Side-chain changes in a minibinder against a ThuA-like domain-containing protein

The starting design is a 63-residue minibinder with three helices and an extended tail, modelled against a ThuA-like domain-containing protein.

Target sequence: MRTRRFLLWALALICLASNPALAQKKAPKGVKATRVLLLTGGARNHHGYRDQAFYLANVLEDTGRYEVTLAEDASILETPAMKKYDLLIVNADRRDEEFKFTQDQQQALLDYVKSGHGYVSIHGADNAAPDWIPAWREMLGGVFSHVGLPDSKTKKGTFKIKIVKTDDPIMQGVSDFEIKDELYYHMQMQPGVEPLATTDHDGGTWPVAWTRTYGEGRVFHTPLGHRDFGPGKDDPLHDPSLQKMVVQGIDWVATGK

Starting binder: MLTIEEMREAIEKREEELAKEEGPSFDREKLREKLEEFSEKSLKNILKHFASGRKVLLFFAKP

Backbone model:
């Protein structure tokens, strides 16, 4: 009787290990997955934000540690629904016209993080205008800005990413890598930001991943992750090294580890 | 094979259910207007994600 139960248990584990489709499941009953809200682009799917978000949601749920809810309307930030989520991910430029965060939405996000919830910002989510709430820059650690404080720059290309904080939990098992992307450089950085990774470009060394704490909340940002507009376009989040760094950044935001 | 109109109706029905789970602010007319901006491919992708059990919140909560 007990030997048969042990064999069934062992067979279930073997099936999980030998069948990738069976390895992809929700957390067992009684084990609570981290509730993630992934706030992505609007109806027009600018730069394929929705496609990238759906892919990232699959990657996160495949770990078994996350339950991802997708949202496309930033007004959710101003609702009690936010309390259901342990962390927020934004993968879209929120300075642009129809996706623009209002001042109230900026404040709601800042309050959400300050109260102890996690925040993850990917690529264009770091765009900010000069009239955004000043605490936004403190919370995020660095922003892309076209105006007034030297202009931030972009460059599409292939970049060598150097891991600087090799002992950081976020960088475990991530080695220096090459990636085809759109580099943001000359970003408007807060004093004292220590990058997890950098790249050399145009005579400078530029941060491409970092963390912050803001109030009781943890923040992870990477300016990498440019998906071009249109169907079938390449997404840097498909790169194994960038994907591992991003997933581990999300893990750190969720747990501190 | 669903028509575009049938896809929008299916999405509206699912969004109404999700609004009951996630919060009170569901406005079917505003959702319909937004769905007119969605391509057939986007509608199919949303329905595919619903079929896999993933929540996709398209409804517009009033601030």
């Amino acid at each position: 009787m007990r030997t048969r139960r042990f064999l069934l248990w062992a067979l279930a584990l073997i099936c999980l290990a030998s069948n990738p489709a069976l390895a992809q499941k929700k957390a067992p009953k009684g084990v609570k997955a981290t509730r993630v809200l992934l706030l992505t682009g609007g109806a027009r799917n600018h730069h394929g934000y929705r496609d990238q978000a759906f892919y990232l949601a699959n990657v996160l749920e495949d770990t078994g540690r996350y339950e991802v809810t997708l949202a496309e309307d930033a007004s959710i930030l101003e609702t009690p629904a936010m309390k259901k989520y342990d962390l927020l991910i934004v993968n879209a430029d929120r300075r642009d016209e129809e996706f623009k965060f209002t001042q109230d939405q900026q404040q709601a996000l800042l309050d959400y993080v300050k109260s102890g919830h996690g925040y993850v910002s990917i690529h264009g989510a770091d765009n900010a205008a000069p009239d955004w709430i000043p605490a936004w820059r403190e919370m995020l650690g660095g922003v892309f800005s076209h105006v007034g404080l030297p202009d931030s720059k972009t460059k599409k290309g292939t970049f060598k990413i150097k891991i600087v904080k090799t002992d950081d939990p976020i960088m475990q098992g991530v080695s220096d890598f090459e990636i085809k992307d759109e580099l943001y450089y000359h970003m408007q950085m807060q004093p004292g930001v220590e990058p997890l990774a950098t790249t050399d470009h145009d005579g400078g060394t530029w941060p491409v991943a970092w963390t912050r704490t803001y109030g009781e909340g943890r923040v992870f940002h990477t300016p990498l992750g440019h998906r071009d507009f249109g169907p079938g376009k390449d997404d840097p989040l498909h790169d194994p090294s960038l994907q591992k760094m991003v997933v581990q950044g999300i893990d750190w935001v969720a747990t501190g580890k | 094979m669903l028509t575009i109109e049938e896809m929008r109706e299916a999405i509206e029905k699912r969004e109404e259910e999700l609004a009951k789970e996630e919060g009170p602010s569901f406005d079917r007319e505003k959702l319909r207007e937004k769905l007119e901006e969605f391509s057939e491919k986007s509608l199919k992708n949303i329905l595919k994600h619903f079929a896999s059990g993933r929540k996709v919140l398209l409804f517009f909560a009033k601030p």

The binder's third helix rests Asn45 and His49 against target Phe54. Just beyond it, binder Arg54 forms a salt bridge with target Glu61, and the tail runs along a target strand, with backbone hydrogen bonds to target Leu70 and Glu72. In the first helix, binder Glu22 pairs with target Lys84. All structures and binding changes here are computed, and none has been checked by experiment. Each variant is compared with the reference, the best design up to that point.

1. What does Leu57Met do in the binder's tail? Result: Predicted binding is about the same, and the reference stays. Although the pose shifts, methionine lies against target Thr69 and Ala71 as leucine does and keeps the backbone hydrogen bonds to Leu70 and Glu72. Either hydrophobic side chain seems able to cover this patch.

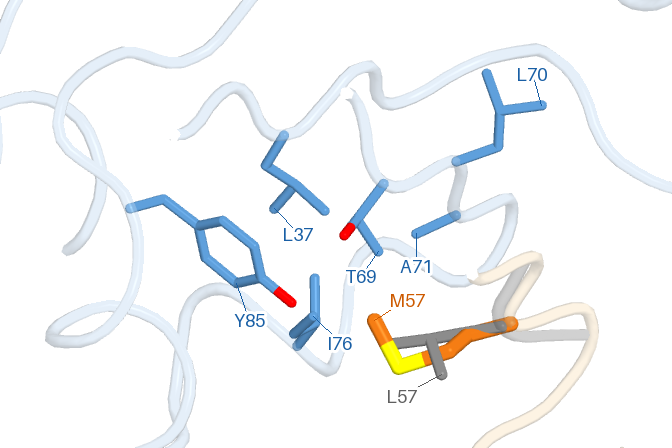
Binder Leu57Met near target Thr69, Leu70 and Ala71, with the old side chain gray, the new one orange and target residues blue. Only one of the repeated predictions is pictured each time, with dashes for its possible hydrogen bonds; the discussion ignores those that don't recur across predictions.

2. What happens with Lys41Arg and Ser52Lys together in the third helix? Result: The pair is predicted to strengthen binding, and both enter the reference. Neither original residue has a lasting target contact. In a shifted pose, Arg41 forms a salt bridge with target Asp51 and touches Pro231, while Lys52 hydrogen-bonds to target Asn58. Longer reach may help at both sites, but this variant cannot divide the credit.

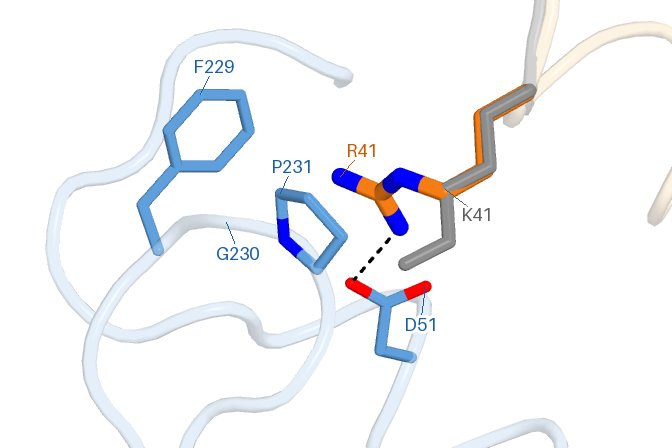
Binder Lys41Arg with target Asp51, Phe229 and Pro231.

3. How does Lys52Asn fare in the same helix? Result: It is predicted to weaken binding, so Lys52 stays. The hydrogen bond to target Asn58 disappears and the pose moves. Asparagine, like the original serine, is polar but probably too short to reach this partner.

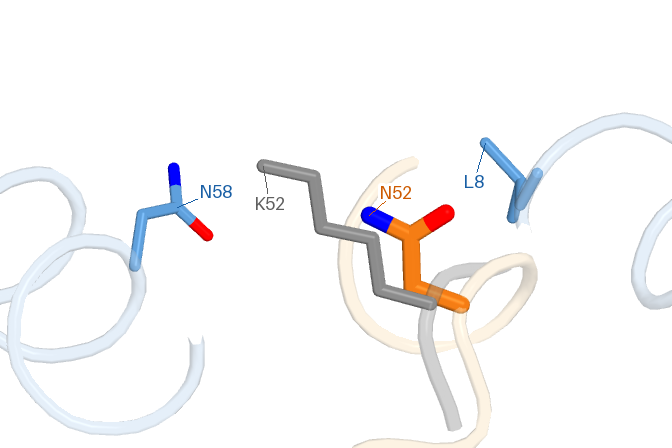
Binder Lys52Asn with target Leu8 and Asn58.

4. What follows from Arg54Ser at the start of the tail? Result: Weaker binding is predicted, and the mutation is dropped. Arginine lies against target Ala57 and Val68, hydrogen-bonds to Asn58 and pairs with Glu61. Serine probably cannot span that surface, though the variant's placement is too uncertain to describe its contacts.

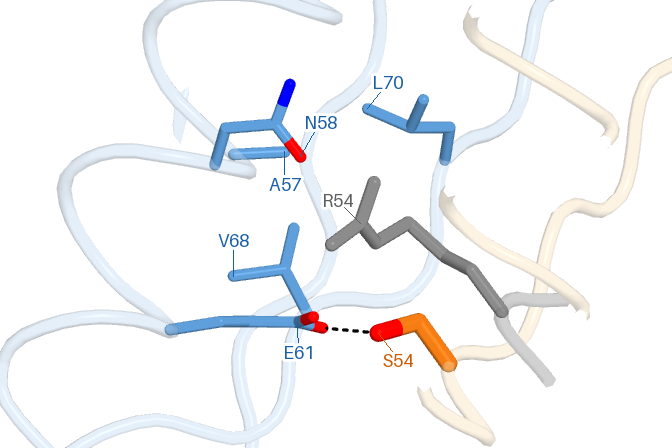
Binder Arg54Ser with target Ala57, Asn58, Glu61 and Val68.

5. What about Arg54Pro and Phe59Pro, both in the tail? Result: Together they are predicted to weaken binding greatly, and neither is kept. They remove Arg54's links to target Asn58 and Glu61 and a phenylalanine that only grazes target Asp73. Proline also restricts the backbone, which could distort the tail. No reliable pose emerges, and neither mutation can be blamed alone.

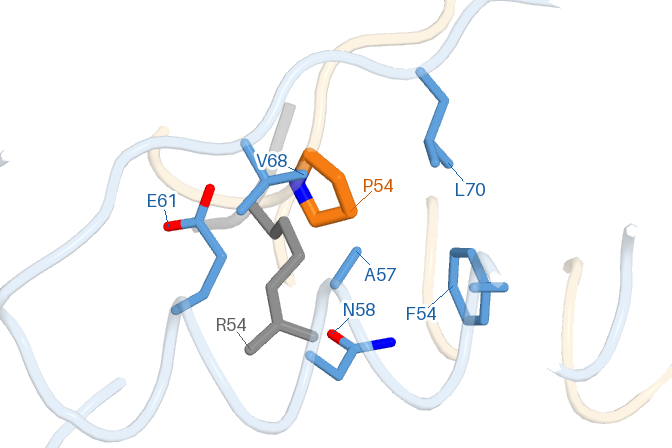
Binder Arg54Pro with target Phe54, Ala57, Asn58 and Glu61.

6. What is the effect of Ser42Glu in the third helix? Result: It is predicted to strengthen binding greatly and joins the reference. Serine only brushes target Arg50, whereas glutamate forms a salt bridge with it as the pose adjusts. Added length and a complementary charge plausibly turn a marginal contact into a useful one.

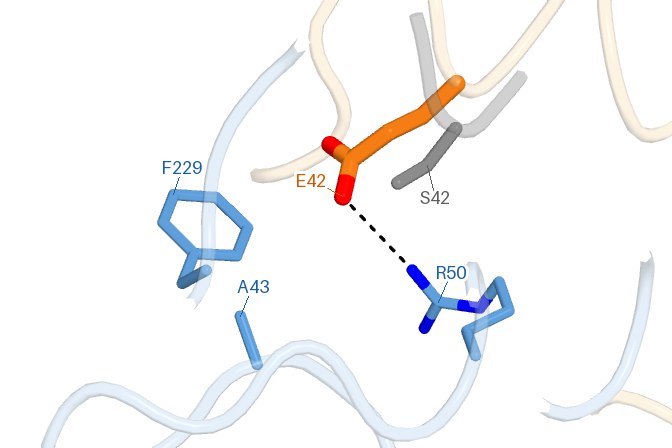
Binder Ser42Glu with target Ala43, Arg50 and Phe229.

7. How does the first helix respond to Glu22Lys? Result: Predicted binding weakens, and Glu22 remains. Glutamate makes a salt bridge with target Lys84 and a hydrogen bond to Tyr85. Lysine still touches Lys84 but loses these bonds and brings positive charges together, which likely explains the cost.

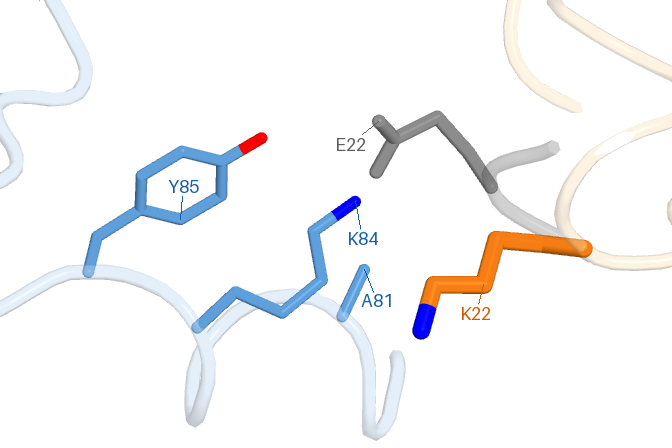
Binder Glu22Lys with target Ala81, Lys84 and Tyr85.

8. What does Arg54Tyr do in the tail? Result: Binding is predicted to be essentially unchanged, so the reference keeps arginine. Tyrosine gives up the bonds to target Asn58 and Glu61 and instead rests against Glu61 and Glu67. Meanwhile binder Lys52 gains a salt bridge with target Glu61, and binder His49 touches target Leu70 and hydrogen-bonds to the Val68 backbone. These gains may offset the losses.

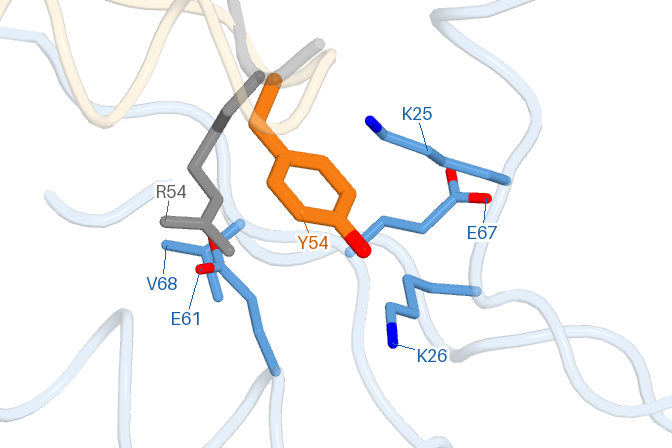
Binder Arg54Tyr with target Glu61, Glu67 and Val68.

9. What comes of His49Leu in the third helix? Result: The mutation is predicted to weaken binding sharply and is set aside. Both side chains contact target Phe54, and the only loss is between binder Arg54 and target Ala57. Histidine's flat ring or polarity may matter, but the contacts do not explain so large an effect.

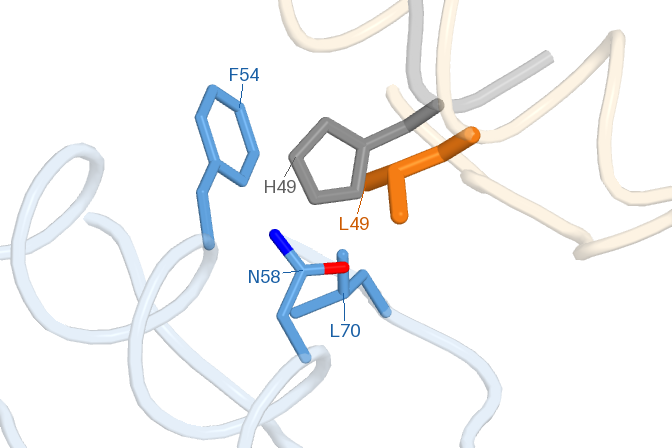
Binder His49Leu with target Phe54, Asn58 and Leu70.

10. How do Arg41Phe in the third helix and Leu57Val in the tail fare together? Result: Much weaker binding is predicted, and the reference stands. Phe41 touches target Asp51 and Pro231 but cannot make arginine's salt bridge. Val57 keeps the backbone hydrogen bonds yet no longer covers target Thr69 and Ala71. The pose shifts, bringing binder Phe60 against target Ala81. Lost charge pairing, lost packing or both could be responsible.

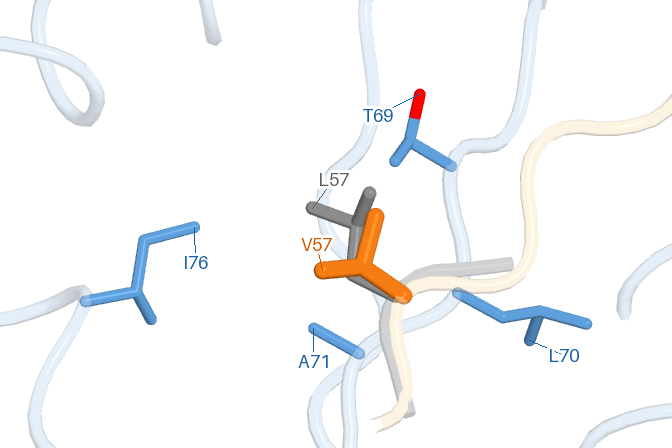
Binder Leu57Val with target Thr69, Leu70 and Ala71.

11. What happens with Arg54Glu in the tail? Result: It is predicted to weaken binding greatly, so arginine stays. In an altered pose, glutamate sits against target Glu61, and the hydrogen bond to Asn58 and contact with Ala57 are gone. Replacing a salt bridge with repulsion probably explains why this costs more than serine.

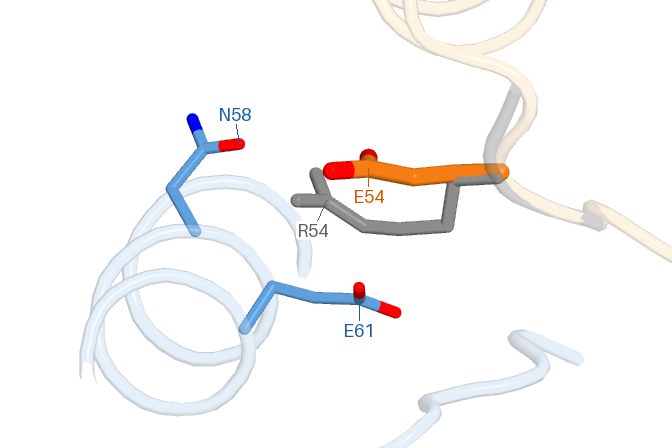
Binder Arg54Glu with target Asn58 and Glu61.

12. What does Phe60Glu do near the tail's end? Result: Predicted binding strengthens, and Glu60 is carried forward. Phenylalanine contacts target Asp73, Ile76 and Thr79, with a backbone hydrogen bond to Ser75. Glutamate retains only the contact with Asp73, a like charge. The pose shifts and binder Ala61 takes over the bond to target Ser75. The tail may settle more comfortably, but the contacts offer no clear explanation.

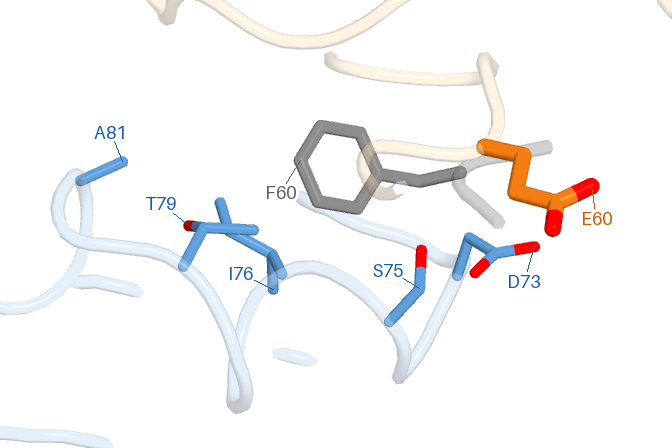
Binder Phe60Glu with target Asp73, Ser75, Ile76 and Thr79.

13. What about Pro24Phe, in the loop after the first helix? Result: It is predicted to strengthen binding and becomes part of the reference. Proline has no consistent partner, while phenylalanine reaches target Thr79, probably burying more surface. Binder Arg54 also fits more closely against target Glu61, while binder Glu21 loses its backbone hydrogen bond to target Lys84.

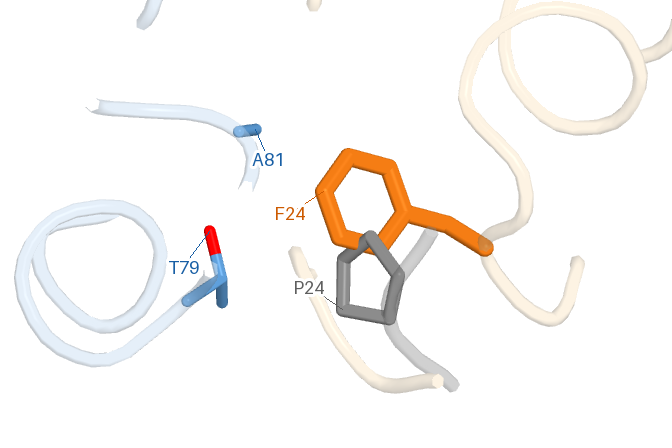
Binder Pro24Phe with target Thr79 and Ala81.

14. How does the tail respond to Arg54Pro with Leu58Ile? Result: A large loss of binding is predicted, and neither mutation is retained. In a shifted pose, Pro54 touches target Ala57, Glu61, Val68 and Leu70 but lacks arginine's polar bonds, and Ile58 keeps little of leucine's contact with target Glu72. Binder Lys34 loses a salt bridge to that glutamate, while binder Glu42 gains packing against target Arg50. Both variants containing Pro54 fare badly, which casts suspicion on it without isolating it.

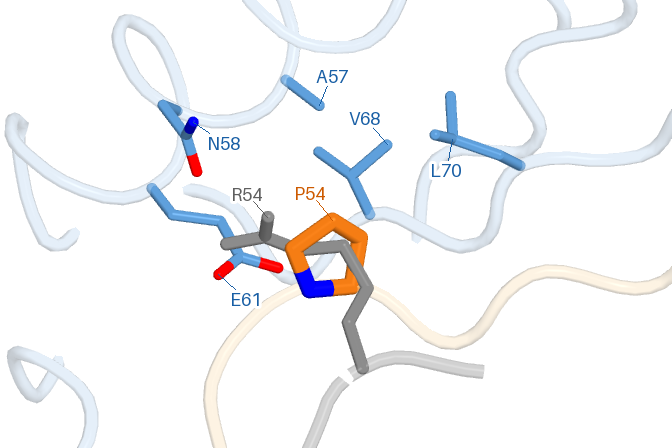
Binder Arg54Pro with target Ala57, Glu61, Val68 and Leu70.

15. What follows from Ala10Val in the first helix and Lys55Asn in the tail? Result: Predicted binding hardly changes, and the reference stays. Val10 just grazes target Leu13, where alanine has no lasting contact. Asn55 loses lysine's contact with target Thr69 but keeps the backbone hydrogen bond to Leu70, and binder Arg54 gains contact with target Val68. The backbone may matter more than the side chain at position 55.

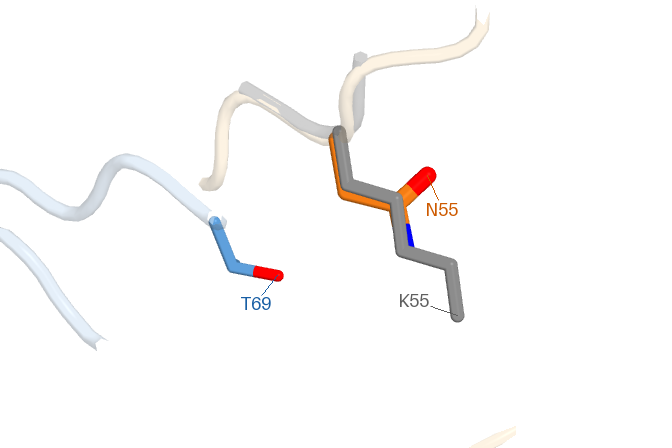
Binder Lys55Asn with target Thr69.

16. What is the effect of Glu37Tyr in the second helix with Glu42Phe in the third? Result: Binding is predicted to stay about level, and neither is adopted. Tyr37 leans on target Arg44 in place of a backbone hydrogen bond. Phe42 trades salt bridges with target Arg44 and Arg50 for packing against Arg50 and Phe54. Aromatic rings can lie favorably against arginine, so packing may compensate for charge pairing, though the mutations could also offset each other.

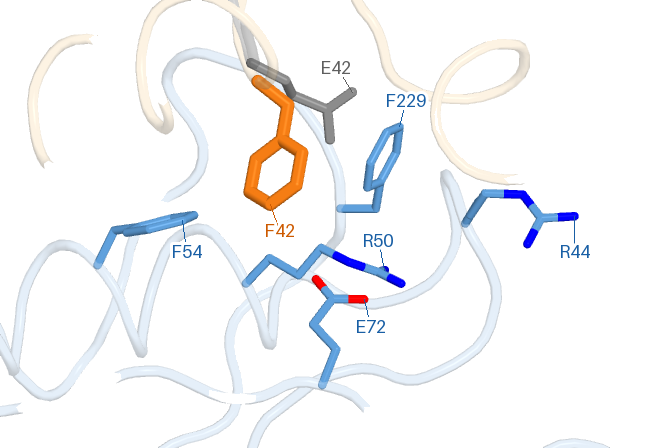
Binder Glu42Phe with target Arg44, Arg50 and Phe54.

The best design overall is variant 13, which carries Pro24Phe, Lys41Arg, Ser42Glu, Ser52Lys and Phe60Glu. Its interface is modelled with confidence, and it is predicted to bind far more strongly than the start.

Final binder: MLTIEEMREAIEKREEELAKEEGFSFDREKLREKLEEFSERELKNILKHFAKGRKVLLFEAKP

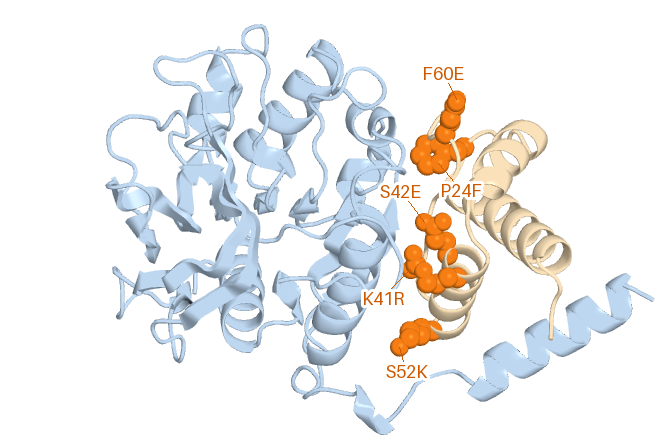
The whole final complex, with the target pale blue, the binder pale orange and side chains that differ from the start as orange spheres.

What does this target want from a binder? The predictions favor side chains that reach its charged and polar groups: binder Glu22 for target Lys84, Arg41 for target Asp51, Glu42 for target Arg44 and Arg50, and Lys52 for target Asn58. Phenylalanine is tolerated at binder position 42, at least alongside Tyr37. They also favor binder His49 against target Phe54 and binder Phe24 against target Thr79.

In the tail, the predictions favor backbone pairing with target Leu70 and Glu72, arginine or tyrosine at binder position 54, leucine or methionine at 57, and glutamate over phenylalanine at 60. They argue against lysine at 22, leucine at 49, asparagine at 52, and serine or glutamate at 54. Proline at 54 and the pairing of Phe41 with Val57 also look best avoided, though that evidence comes only from combined mutations.